# Minibinder mutations against a RICIN domain-containing protein

The target is the RICIN domain-containing protein from Actinocrinis.

Target sequence: MRKILSGRGALRAGAAALTASAVLGASVGAAHASAGASYTSGGYTVYQSSQAKWITAEHDGMNVAVADNGTDAGHRVVQWYNDGGAEQKWYFDQVYDSTSGFEGYLLRNQNSGLCLSTDGNAGDTLFQDYCNPANGAEWFTVGTSGADNRIFNRYTGLYLDVSGYSYAAGANMDLWYWNGDSNQWFWIDNA

Starting design, a 63-residue minibinder: MKLTVDELLDKMVEAIEEGAKSEDQAMDIFVEYEDEFLASGFTEEEQKEFLEKWRKIKKERFS

Predicted starting complex, target first:
């Protein structure tokens, strides 16, 4: 079991900093040019990761996946069996905001190239959408405790959650209030 | 450290007054206080209250 990411405030930039990923919260953009492709959009710099990850719900061992191998914007995100599919693989692309110095991640799906997003409402199903670092609905941070990760949406203040504590393959992923249950804890491992 | 909803919001408002100049910088303050938020053990209802009050504070300050 590996811990790969740290996304807390003062340490939000830590795990990716040396590879051109975010290093320190507010002021890490320049240190990240070396690891992979980068682009700038709307005053934000995105450092694209080259290392896909599984995001695995701890309560049942299933992976966060785009349903039905969908590649369209708006396609819903679910948990699914660990089958090695590209729709279950996510790049944690670091976002640098030169104005605030704050960093987060866009979670880019390997199959579609689209990013995890929310409509802003607790309990609504997450979906993929065009990657837009100016859209806070697509910004996530990672908080790590040992092997376990909380995945926090910067825009809503809510946490990644398997809806209703479901054990079903195909159950919706949503954002929910923090409750500390194992359907809100995730393993993040190299794919 | 356990805080009430209003005690945590007061600390975060103080942090705004110490240096946040935009709504984006104010949003980062919640991330800085996430550990205190989690340690306070808020019920779902308290979290709804906190998030609603925090959004209102940001809107009034930086709208």
């Amino acid at each position: 079991m590996r811990k790969i990411l740290s996304g807390r405030g003062a340490l939000r930039a830590g795990a990716a900093a040396l590879t051109a990923s975010a290093v320190l919260g507010a002021s890490v953009g320049a240190a990240h040019a070396s690891a992979g492709a980068s682009y700038t959009s709307g005053g934000y710099t995105v450092y694209q990761s080259s290392q896909a990850k599984w995001i695995t719900a701890e309560h049942d061992g299933m992976n966060v996946a785009v349903a039905d191998n969908g590649t369209d914007a708006g396609h819903r995100v679910v948990q699914w069996y660990n089958d090695g599919g590209a729709e279950q693989k996510w790049y944690f692309d670091q976002v640098y905001d030169s104005t605030s110095g704050f960093e987060g991640y866009l979670l880019r799906n390997q199959n579609s190239g689209l990013c995890l997003s929310t409509d802003g409402n607790a309990g609504d199903t997450l979906f993929q959408d065009y990657c837009n670092p100016a859209n806070g609905a697509e910004w996530f941070t990672v908080g790590t405790s040992g092997a376990d990760n909380r995945i926090f949406n910067r825009y809503t203040g809510l946490y990644l959650d398997v809806s209703g504590y479901s054990y079903a393959a195909g159950a919706n992923m949503d954002l929910w209030y923090w409750n500390g249950d194992s359907n809100q804890w995730f393993w993040i491992d190299n794919a | 450290m356990k805080l009430t909803v209003d005690e945590l919001l007061d600390k975060m408002v103080e942090a705004i007054e110490e240096g946040a100049k935009s709504e984006d910088q104010a949003m980062d303050i919640f991330v800085e206080y996430e550990d205190e938020f989690l340690a306070s053990g808020f019920t779902e209802e308290e979290q709804k209250e906190f998030l609603e009050k925090w959004r209102k504070i940001k809107k009034e300050r930086f709208s």

Every structure and every outcome described here is a model's prediction, not a laboratory measurement.

## p.Gln25Thr + p.Glu34Asn

Incorporating p.Gln25Thr + p.Glu34Asn into the starting design, the first baseline, is predicted to reduce affinity by a large margin. Both residues sit on the binder's helix 2. Gln25 rests against target Ser100, while Glu34 forms salt bridges with target Arg8 and Arg150 and a hydrogen bond to target Tyr159. The mutant's placement is too uncertain to read new contacts. A likely factor is that Asn34 has no negative charge to offer the two arginines. The baseline stays.

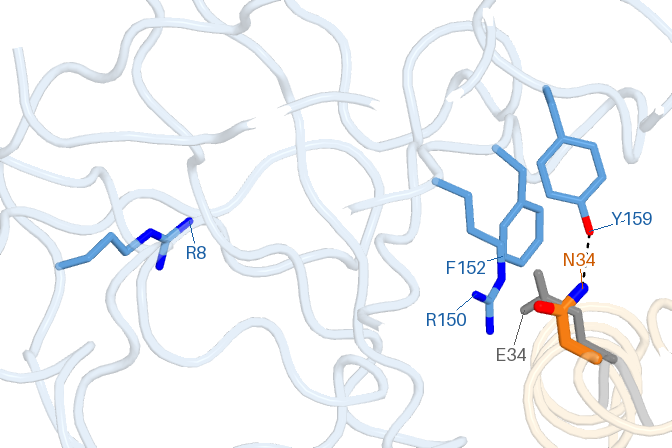
Close-up of p.Glu34Asn, with the old side chain in gray, the new one in orange and target residues Arg8, Arg150, Phe152 and Tyr159 in blue. The close-ups each come from a single predicted structure, whose polar contacts are dashed; some don't hold up in repeat predictions, and the text doesn't count them.

## p.Val31Arg + p.Gln47Asn

Should p.Val31Arg + p.Gln47Asn be made, recognition of the target is expected to deteriorate severely. Val31, on helix 2, lies against target Phe102. Gln47, on helix 3, touches target Tyr177, and its side chain hydrogen-bonds to the backbone of target Trp178. No reliable contacts can be read for the mutant. A long, charged Arg is probably a poor stand-in for a small nonpolar side chain beside Phe102, though the shorter Asn47 may share the blame. The baseline is unchanged.

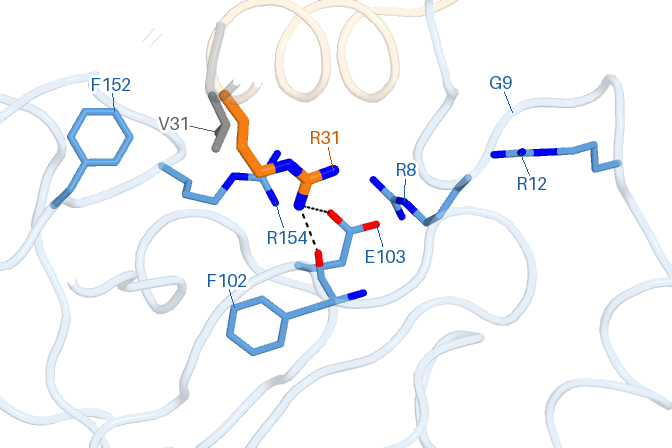
Close-up of p.Val31Arg among target residues including Arg8, Phe102, Phe152 and Arg154.

## p.Val31Pro + p.Asp35Thr

Summary line: p.Val31Pro + p.Asp35Thr and predicted binding to the target. Direction: downward. In the baseline, Val31 meets target Phe102 and Asp35 forms a salt bridge with target Arg8, both from helix 2. In the mutant, Pro31 leans on target Arg154 instead, Thr35 has no lasting contact, and the whole binder shifts. Thr is uncharged, so losing the pairing with Arg8 may contribute. The starting design remains the baseline.

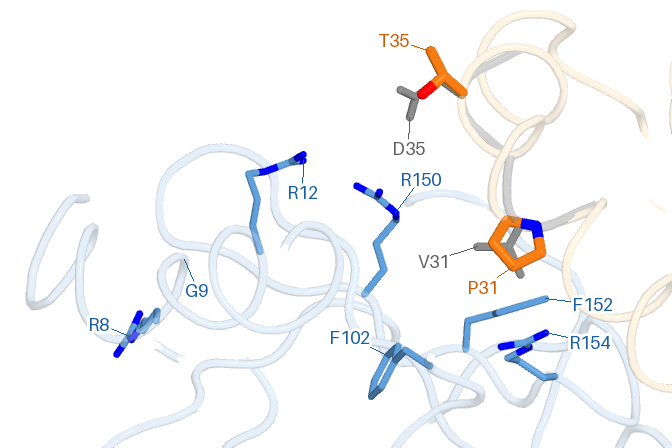
Close-up of p.Val31Pro + p.Asp35Thr near target residues Arg8, Phe102, Arg150 and Arg154.

## p.Leu38Tyr + p.Glu44Asp

Incorporating p.Leu38Tyr + p.Glu44Asp is predicted to reduce affinity by a large margin. Leu38, on helix 2, sits against target Arg150 and Trp178; Glu44, on helix 3, sits against target Trp176 and Tyr177. The model does not place the mutant firmly enough to show what replaces these contacts. Tyr is much bulkier than Leu and may not fit the same space, but the shorter Asp44 is not tested apart from it. The baseline holds.

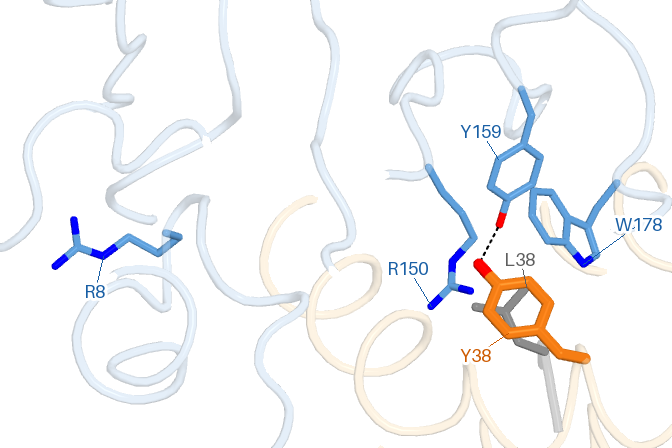
Close-up of p.Leu38Tyr with target residues Arg8, Arg150, Tyr159 and Trp178.

## p.Gln25Glu + p.Asp28Asn

Should p.Gln25Glu + p.Asp28Asn be made, recognition of the target is expected to improve. In the baseline, Gln25 touches target Ser100, and Asp28 pairs with target Arg154 while resting on target Phe102. In the mutant, Glu25 only grazes target Thr99, and Asn28 keeps a hydrogen bond to Arg154 without the salt bridge. The binder shifts, and elsewhere Asp35 gains a salt bridge with target Arg150 and Gln47 gains contact with target Trp178. Those gains may outweigh the local losses, but neither mutation can be credited alone. Both carry forward in the new baseline.

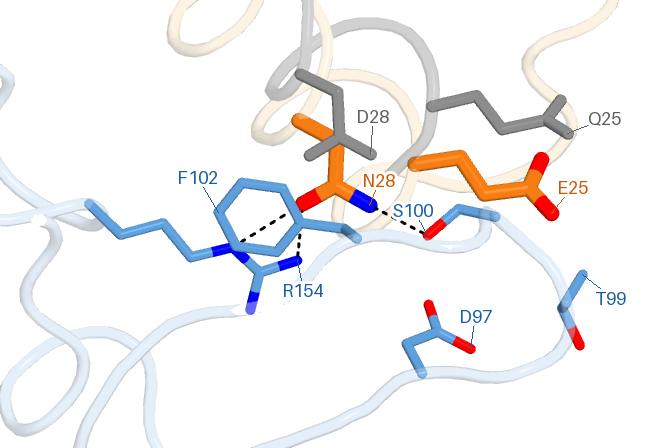
Close-up of p.Gln25Glu + p.Asp28Asn with target residues Asp97, Thr99, Ser100, Phe102 and Arg154.

## p.Asp35Glu + p.Leu38Ile

Summary line: p.Asp35Glu + p.Leu38Ile and predicted binding to the target. Direction: upward. Asp35 has a salt bridge with target Arg150 in the baseline; Glu35 makes only slight contact with it. Ile38 keeps Leu38's contacts with target Arg150 and Trp178, as might be expected of a nonpolar side chain of the same size. The binder shifts again, and the listed contacts do not explain the gain. Both mutations join the baseline.

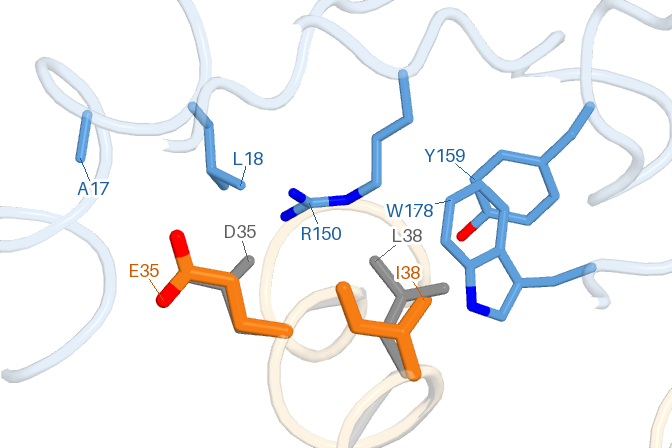
Close-up of p.Asp35Glu + p.Leu38Ile, the old binder laid onto the new pose, with target residues Arg150, Tyr159 and Trp178.

## p.Asp24Gly + p.Glu34Gln

Incorporating p.Asp24Gly + p.Glu34Gln is predicted to reduce affinity. Residue 24, at the start of the helix 2 contacts, keeps its backbone hydrogen bond to target Arg154. Gln34 still rests against target Phe152 and Tyr159, but Glu34's salt bridge with target Arg150 and hydrogen bond to Tyr159 are gone. Glu35 picks up a salt bridge with Arg150, and Ile38 reaches Tyr159, as the binder shifts. Gln's lack of charge is a plausible reason for the setback, although Asp24 changes too. The baseline stays.

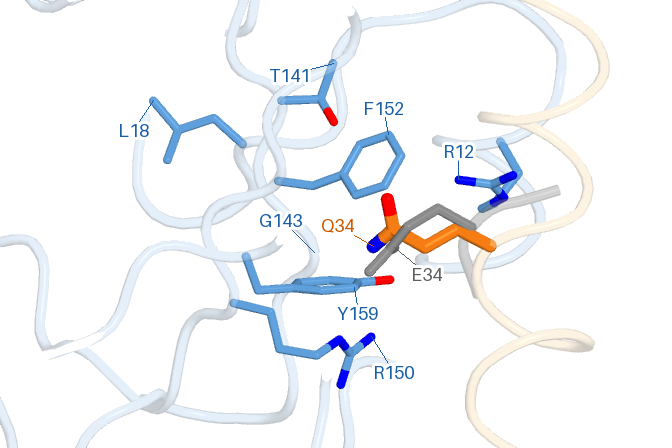
Close-up of p.Glu34Gln near target residues Thr141, Arg150, Phe152 and Tyr159.

## p.Glu18Leu + p.Ile29Gln

Should p.Glu18Leu + p.Ile29Gln be made, recognition of the target is expected to deteriorate. Glu18, on helix 1, has only a glancing contact with target Arg8, which Leu18 loses. Residue 29, on helix 2, has no lasting contact before or after. The binder shifts. Removing a negative charge near Arg8 may matter a little, but the contacts leave most of the result unexplained. Neither mutation is kept.

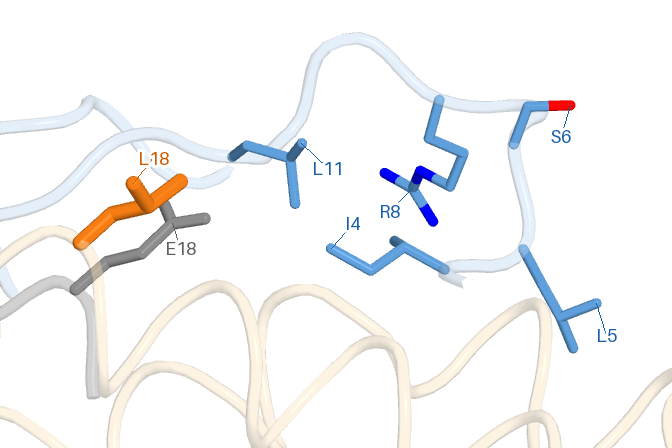
Close-up of p.Glu18Leu with target residues Ile4, Leu5, Ser6, Arg8 and Leu11.

## p.Glu32Trp + p.Phe37Leu

Summary line: p.Glu32Trp + p.Phe37Leu and predicted binding to the target. Direction: downward, by a large margin. Both positions are on helix 2 and at the edge of the interface: Glu32 lightly touches target Gly7 and Arg8, and Phe37 lightly touches target Tyr159. The mutant has no dependable placement to compare. Swapping an acidic residue for a large aromatic one near Arg8 may be unfavorable, but the pair is not separated. The baseline is unchanged.

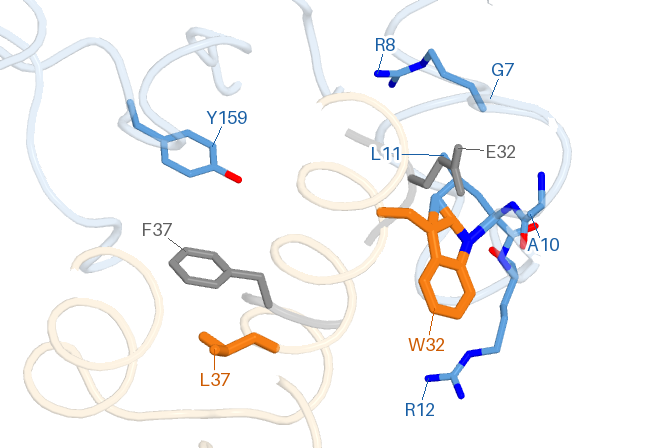
Close-up of p.Glu32Trp + p.Phe37Leu with target residues Gly7, Arg8, Leu11 and Tyr159.

## p.Glu7Ser + p.Phe37Leu

Incorporating p.Glu7Ser + p.Phe37Leu is predicted to reduce affinity. Residue 7, on helix 1, makes no lasting contact in either design, while Leu37 loses Phe37's slight touch on target Tyr159. The binder shifts and even gains contacts: Glu25 with target Ser100, Asn28 with the Ser100 backbone, and Leu51 with target Gly157. The contacts therefore do not account for the decline. The baseline stands.

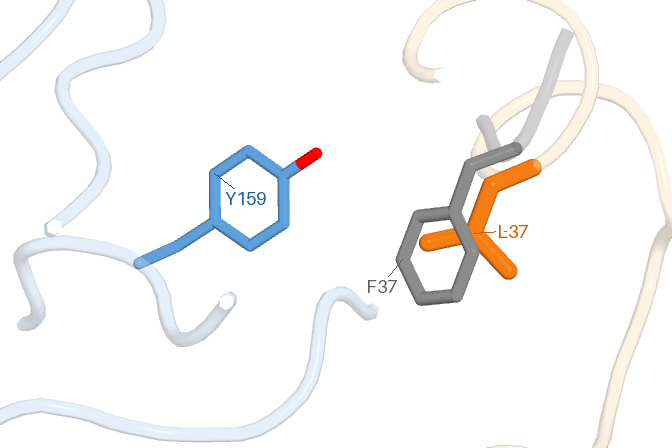
Close-up of p.Phe37Leu beside target residue Tyr159.

## p.Met27Leu + p.Lys58Ile

Should p.Met27Leu + p.Lys58Ile be made, recognition of the target is expected to improve. Leu27, on helix 2, keeps Met27's contacts with target Arg154 and Tyr155; both side chains are nonpolar. Residue 58, on helix 3, has no lasting contact before or after. With a shift in the binder, the unchanged Val31 gains contact with target Thr141 and Arg154, which may help. The mutations are not separated, so both enter the baseline without individual credit.

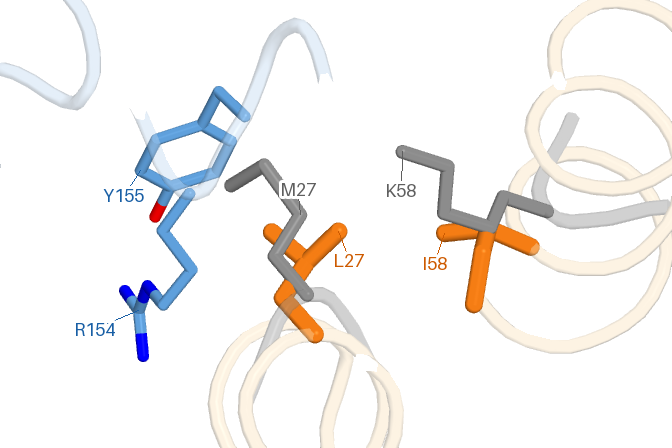
Close-up of p.Met27Leu + p.Lys58Ile with target residues Arg154 and Tyr155.

## p.Val31Met + p.Ile38Leu

Summary line: p.Val31Met + p.Ile38Leu and predicted binding to the target. Direction: downward. Val31 now touches target Phe102, Thr141, Phe152 and Arg154; Met31 keeps only Thr141 and Arg154. Leu38 retains target Arg150 and Trp178 but loses Tyr159. The binder shifts, Leu27 drops its contact with Arg154, and new contacts form at target Ser100 and Leu158. Met is nonpolar but longer than Val, which may disturb the fit beside the two phenylalanines. The baseline stays.

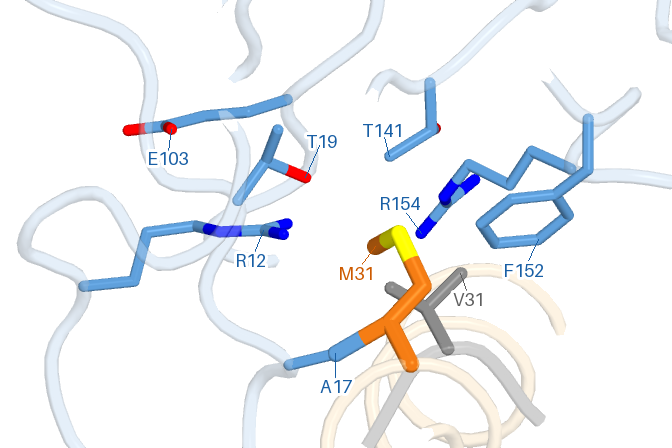
Close-up of p.Val31Met near target residues Thr141, Phe152 and Arg154.

## p.Gln47Leu + p.Lys48Arg

Incorporating p.Gln47Leu + p.Lys48Arg is predicted to reduce affinity by a large margin. On helix 3, Gln47 rests against target Tyr177 and Trp178, and its side chain hydrogen-bonds to the Trp178 backbone. Lys48 also lies against Tyr177. The mutant's contacts cannot be read with confidence. Leu cannot make a side-chain hydrogen bond, a probable cost at position 47, while the effect of Arg48 remains unknown. Neither mutation is adopted.

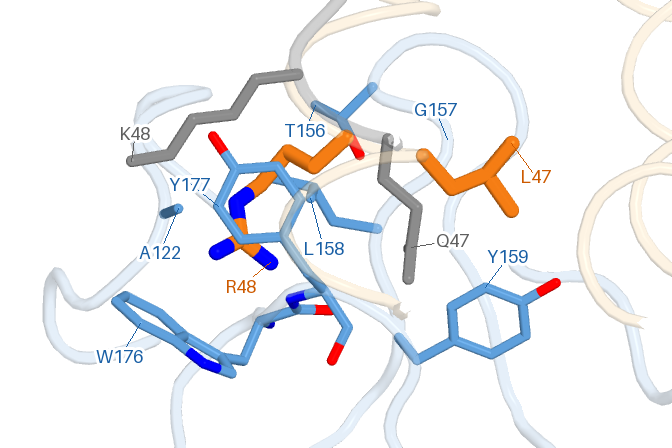
Close-up of p.Gln47Leu + p.Lys48Arg, the mutant laid onto the earlier design's pose, with target residues Gly157, Trp176 and Tyr177.

## p.Glu44Asn + p.Leu51Lys

Should p.Glu44Asn + p.Leu51Lys be made, recognition of the target is expected to deteriorate. On helix 3, Asn44 keeps contact with target Tyr177 but loses Trp176. Lys51 gives up Leu51's contacts with target Gly157 and Tyr177 for one with Leu158. On helix 2, Leu27 loses Arg154, and Val31 loses Thr141 and Phe152. Putting a charged side chain where a nonpolar one sits against the target may be part of the cost. The baseline holds.

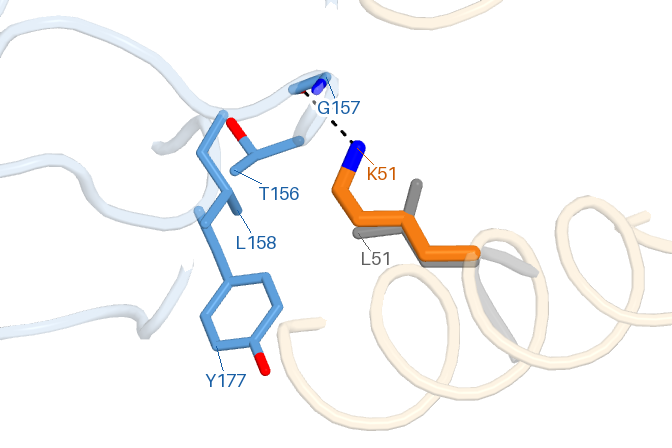
Close-up of p.Leu51Lys, the old binder laid onto the new pose, with target residues Thr156, Gly157, Leu158 and Tyr177.

## p.Asp24Tyr + p.Ile38Trp

Summary line: p.Asp24Tyr + p.Ile38Trp and predicted binding to the target. Direction: downward, by a large margin. Asp24 hydrogen-bonds to target Tyr44 and forms a salt bridge with target Arg154, despite having the like-charged target Asp97 nearby. Tyr24 merely brushes Tyr44, Trp139 and Arg154. Trp38 keeps Arg150 and Trp178 and adds target Trp185, but loses Tyr159; Val31 also loses Phe152. Tyr has no negative charge to pair with Arg154, a likely contributor. The baseline is unchanged.

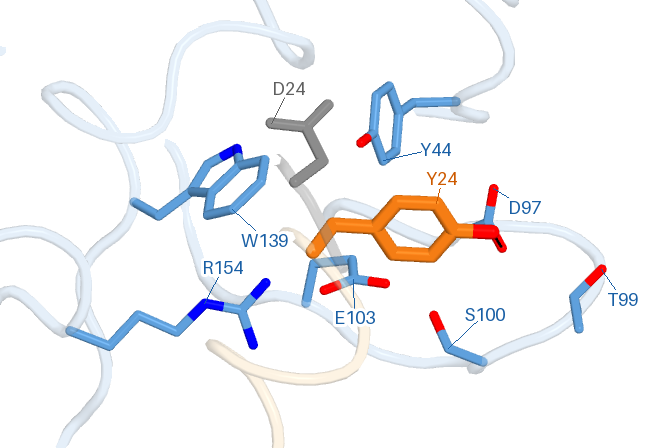
Close-up of p.Asp24Tyr with target residues Tyr44, Asp97, Trp139 and Arg154.

## p.Glu34Met + p.Lys48Glu

Incorporating p.Glu34Met + p.Lys48Glu is predicted to reduce affinity by a large margin. Met34 keeps contact with target Phe152 but loses Glu34's salt bridge with Arg150 and both interactions with Tyr159. Glu48 still rests against target Tyr177. Glu35 gains a salt bridge with Arg150, and new hydrogen bonds reach target Ser100 and Trp176, while Val31 loses Thr141 and Phe152. The missing charge at position 34 is a reasonable partial explanation. The baseline stays.

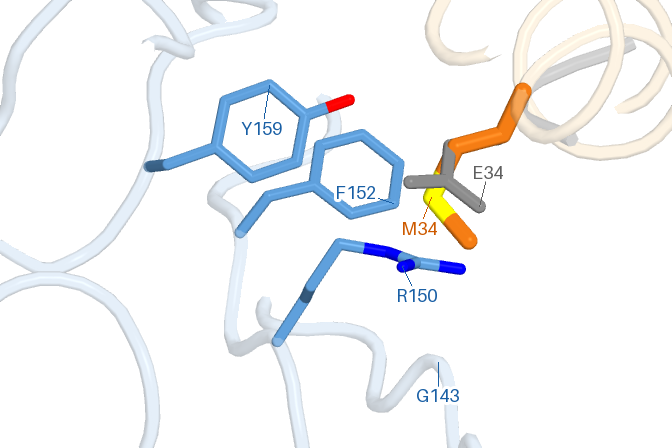
Close-up of p.Glu34Met with target residues Gly143, Arg150, Phe152 and Tyr159.

## p.Glu34Phe + p.Glu35Gln

Should p.Glu34Phe + p.Glu35Gln be made, recognition of the target is expected to deteriorate severely. Glu34 holds its salt bridge with target Arg150, and Glu35 lightly touches the same arginine. The mutant's placement is too uncertain to compare contacts. Together the mutations remove two negative charges near Arg150, which probably hurts. The baseline is retained.

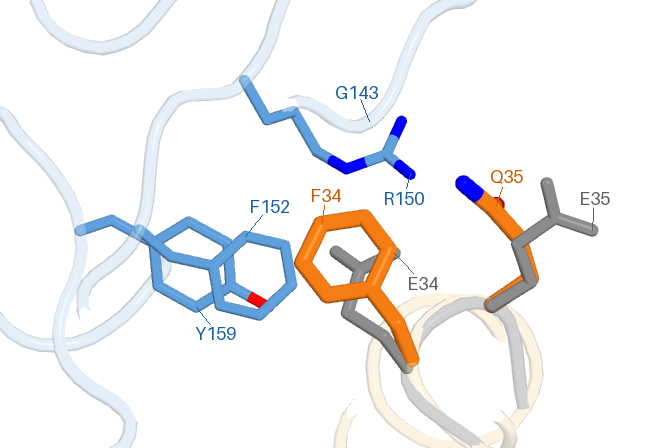
Close-up of p.Glu34Phe + p.Glu35Gln, the mutant laid onto the earlier design's pose, with target residues Arg150, Phe152 and Tyr159.

## p.Val31Ile + p.Leu51Gly

Summary line: p.Val31Ile + p.Leu51Gly and predicted binding to the target. Direction: downward, by a large margin. Ile31 keeps target Thr141 and Arg154 but loses Phe102 and Phe152. Gly51 loses Leu51's contacts with target Gly157 and Tyr177. The binder shifts, and Asp24's backbone hydrogen bond to Arg154 disappears, though Glu44 gains one to Trp176. Gly has no side chain with which to cover the target, a likely cost. Neither mutation is kept.

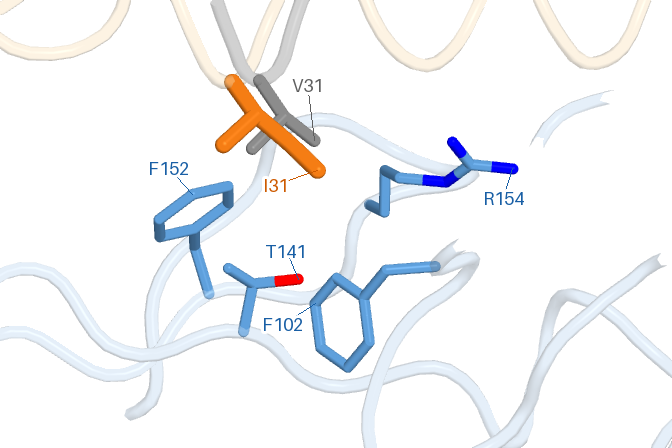
Close-up of p.Val31Ile with target residues Phe102, Thr141, Phe152 and Arg154.

## The final design

The best design overall is the p.Met27Leu + p.Lys58Ile mutant, which also carries p.Gln25Glu, p.Asp28Asn, p.Asp35Glu and p.Leu38Ile. It is predicted to bind far better than the starting design.

Final design: MKLTVDELLDKMVEAIEEGAKSEDEALNIFVEYEEEFIASGFTEEEQKEFLEKWRKIIKERFS

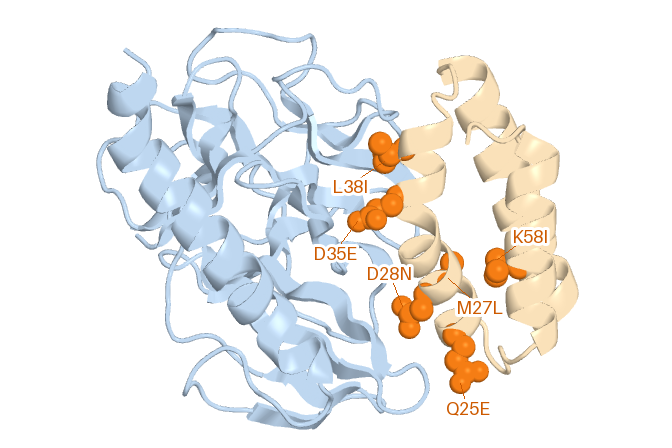
The whole final complex, with the target in pale blue, the binder in pale orange and the side chains that differ from the start as orange spheres.

## What this target wants from a binder

The predictions favor an acidic residue at binder position 34, facing target Arg150 and Tyr159. Asn, Gln, Met and Phe all fare worse there, though always alongside a second mutation. Asp24 also looks worth keeping for target Tyr44 and Arg154, while Asn28 works in the final design beside Ser100, Phe102 and Arg154.

Between these polar contacts, the predictions favor compact nonpolar side chains. Val31 sits against target Phe102 and Phe152; Arg, Pro, Met and Ile all accompany declines, and none shows a contact with Phe102. At position 38, Ile suits the patch formed by target Arg150, Tyr159 and Trp178, whereas the mutants with Tyr or Trp fare much worse. Leu27 fits against Arg154 and Tyr155.

On helix 3, the predictions favor Gln47, for its hydrogen bond to the Trp178 backbone, and Leu51, for cover over Gly157 and Tyr177. Glu44 and Lys48 complete the contact with Trp176 and Tyr177, but their own importance is less certain, because every mutation there comes paired with another.

The changes to avoid are neutralizing position 34, enlarging position 38 with an aromatic ring, and placing a charge or a bare Gly at position 51. Contacts alone are an incomplete guide: some mutants gain several and still fare worse, so single mutations at positions 24, 31, 44 and 48 would teach the most.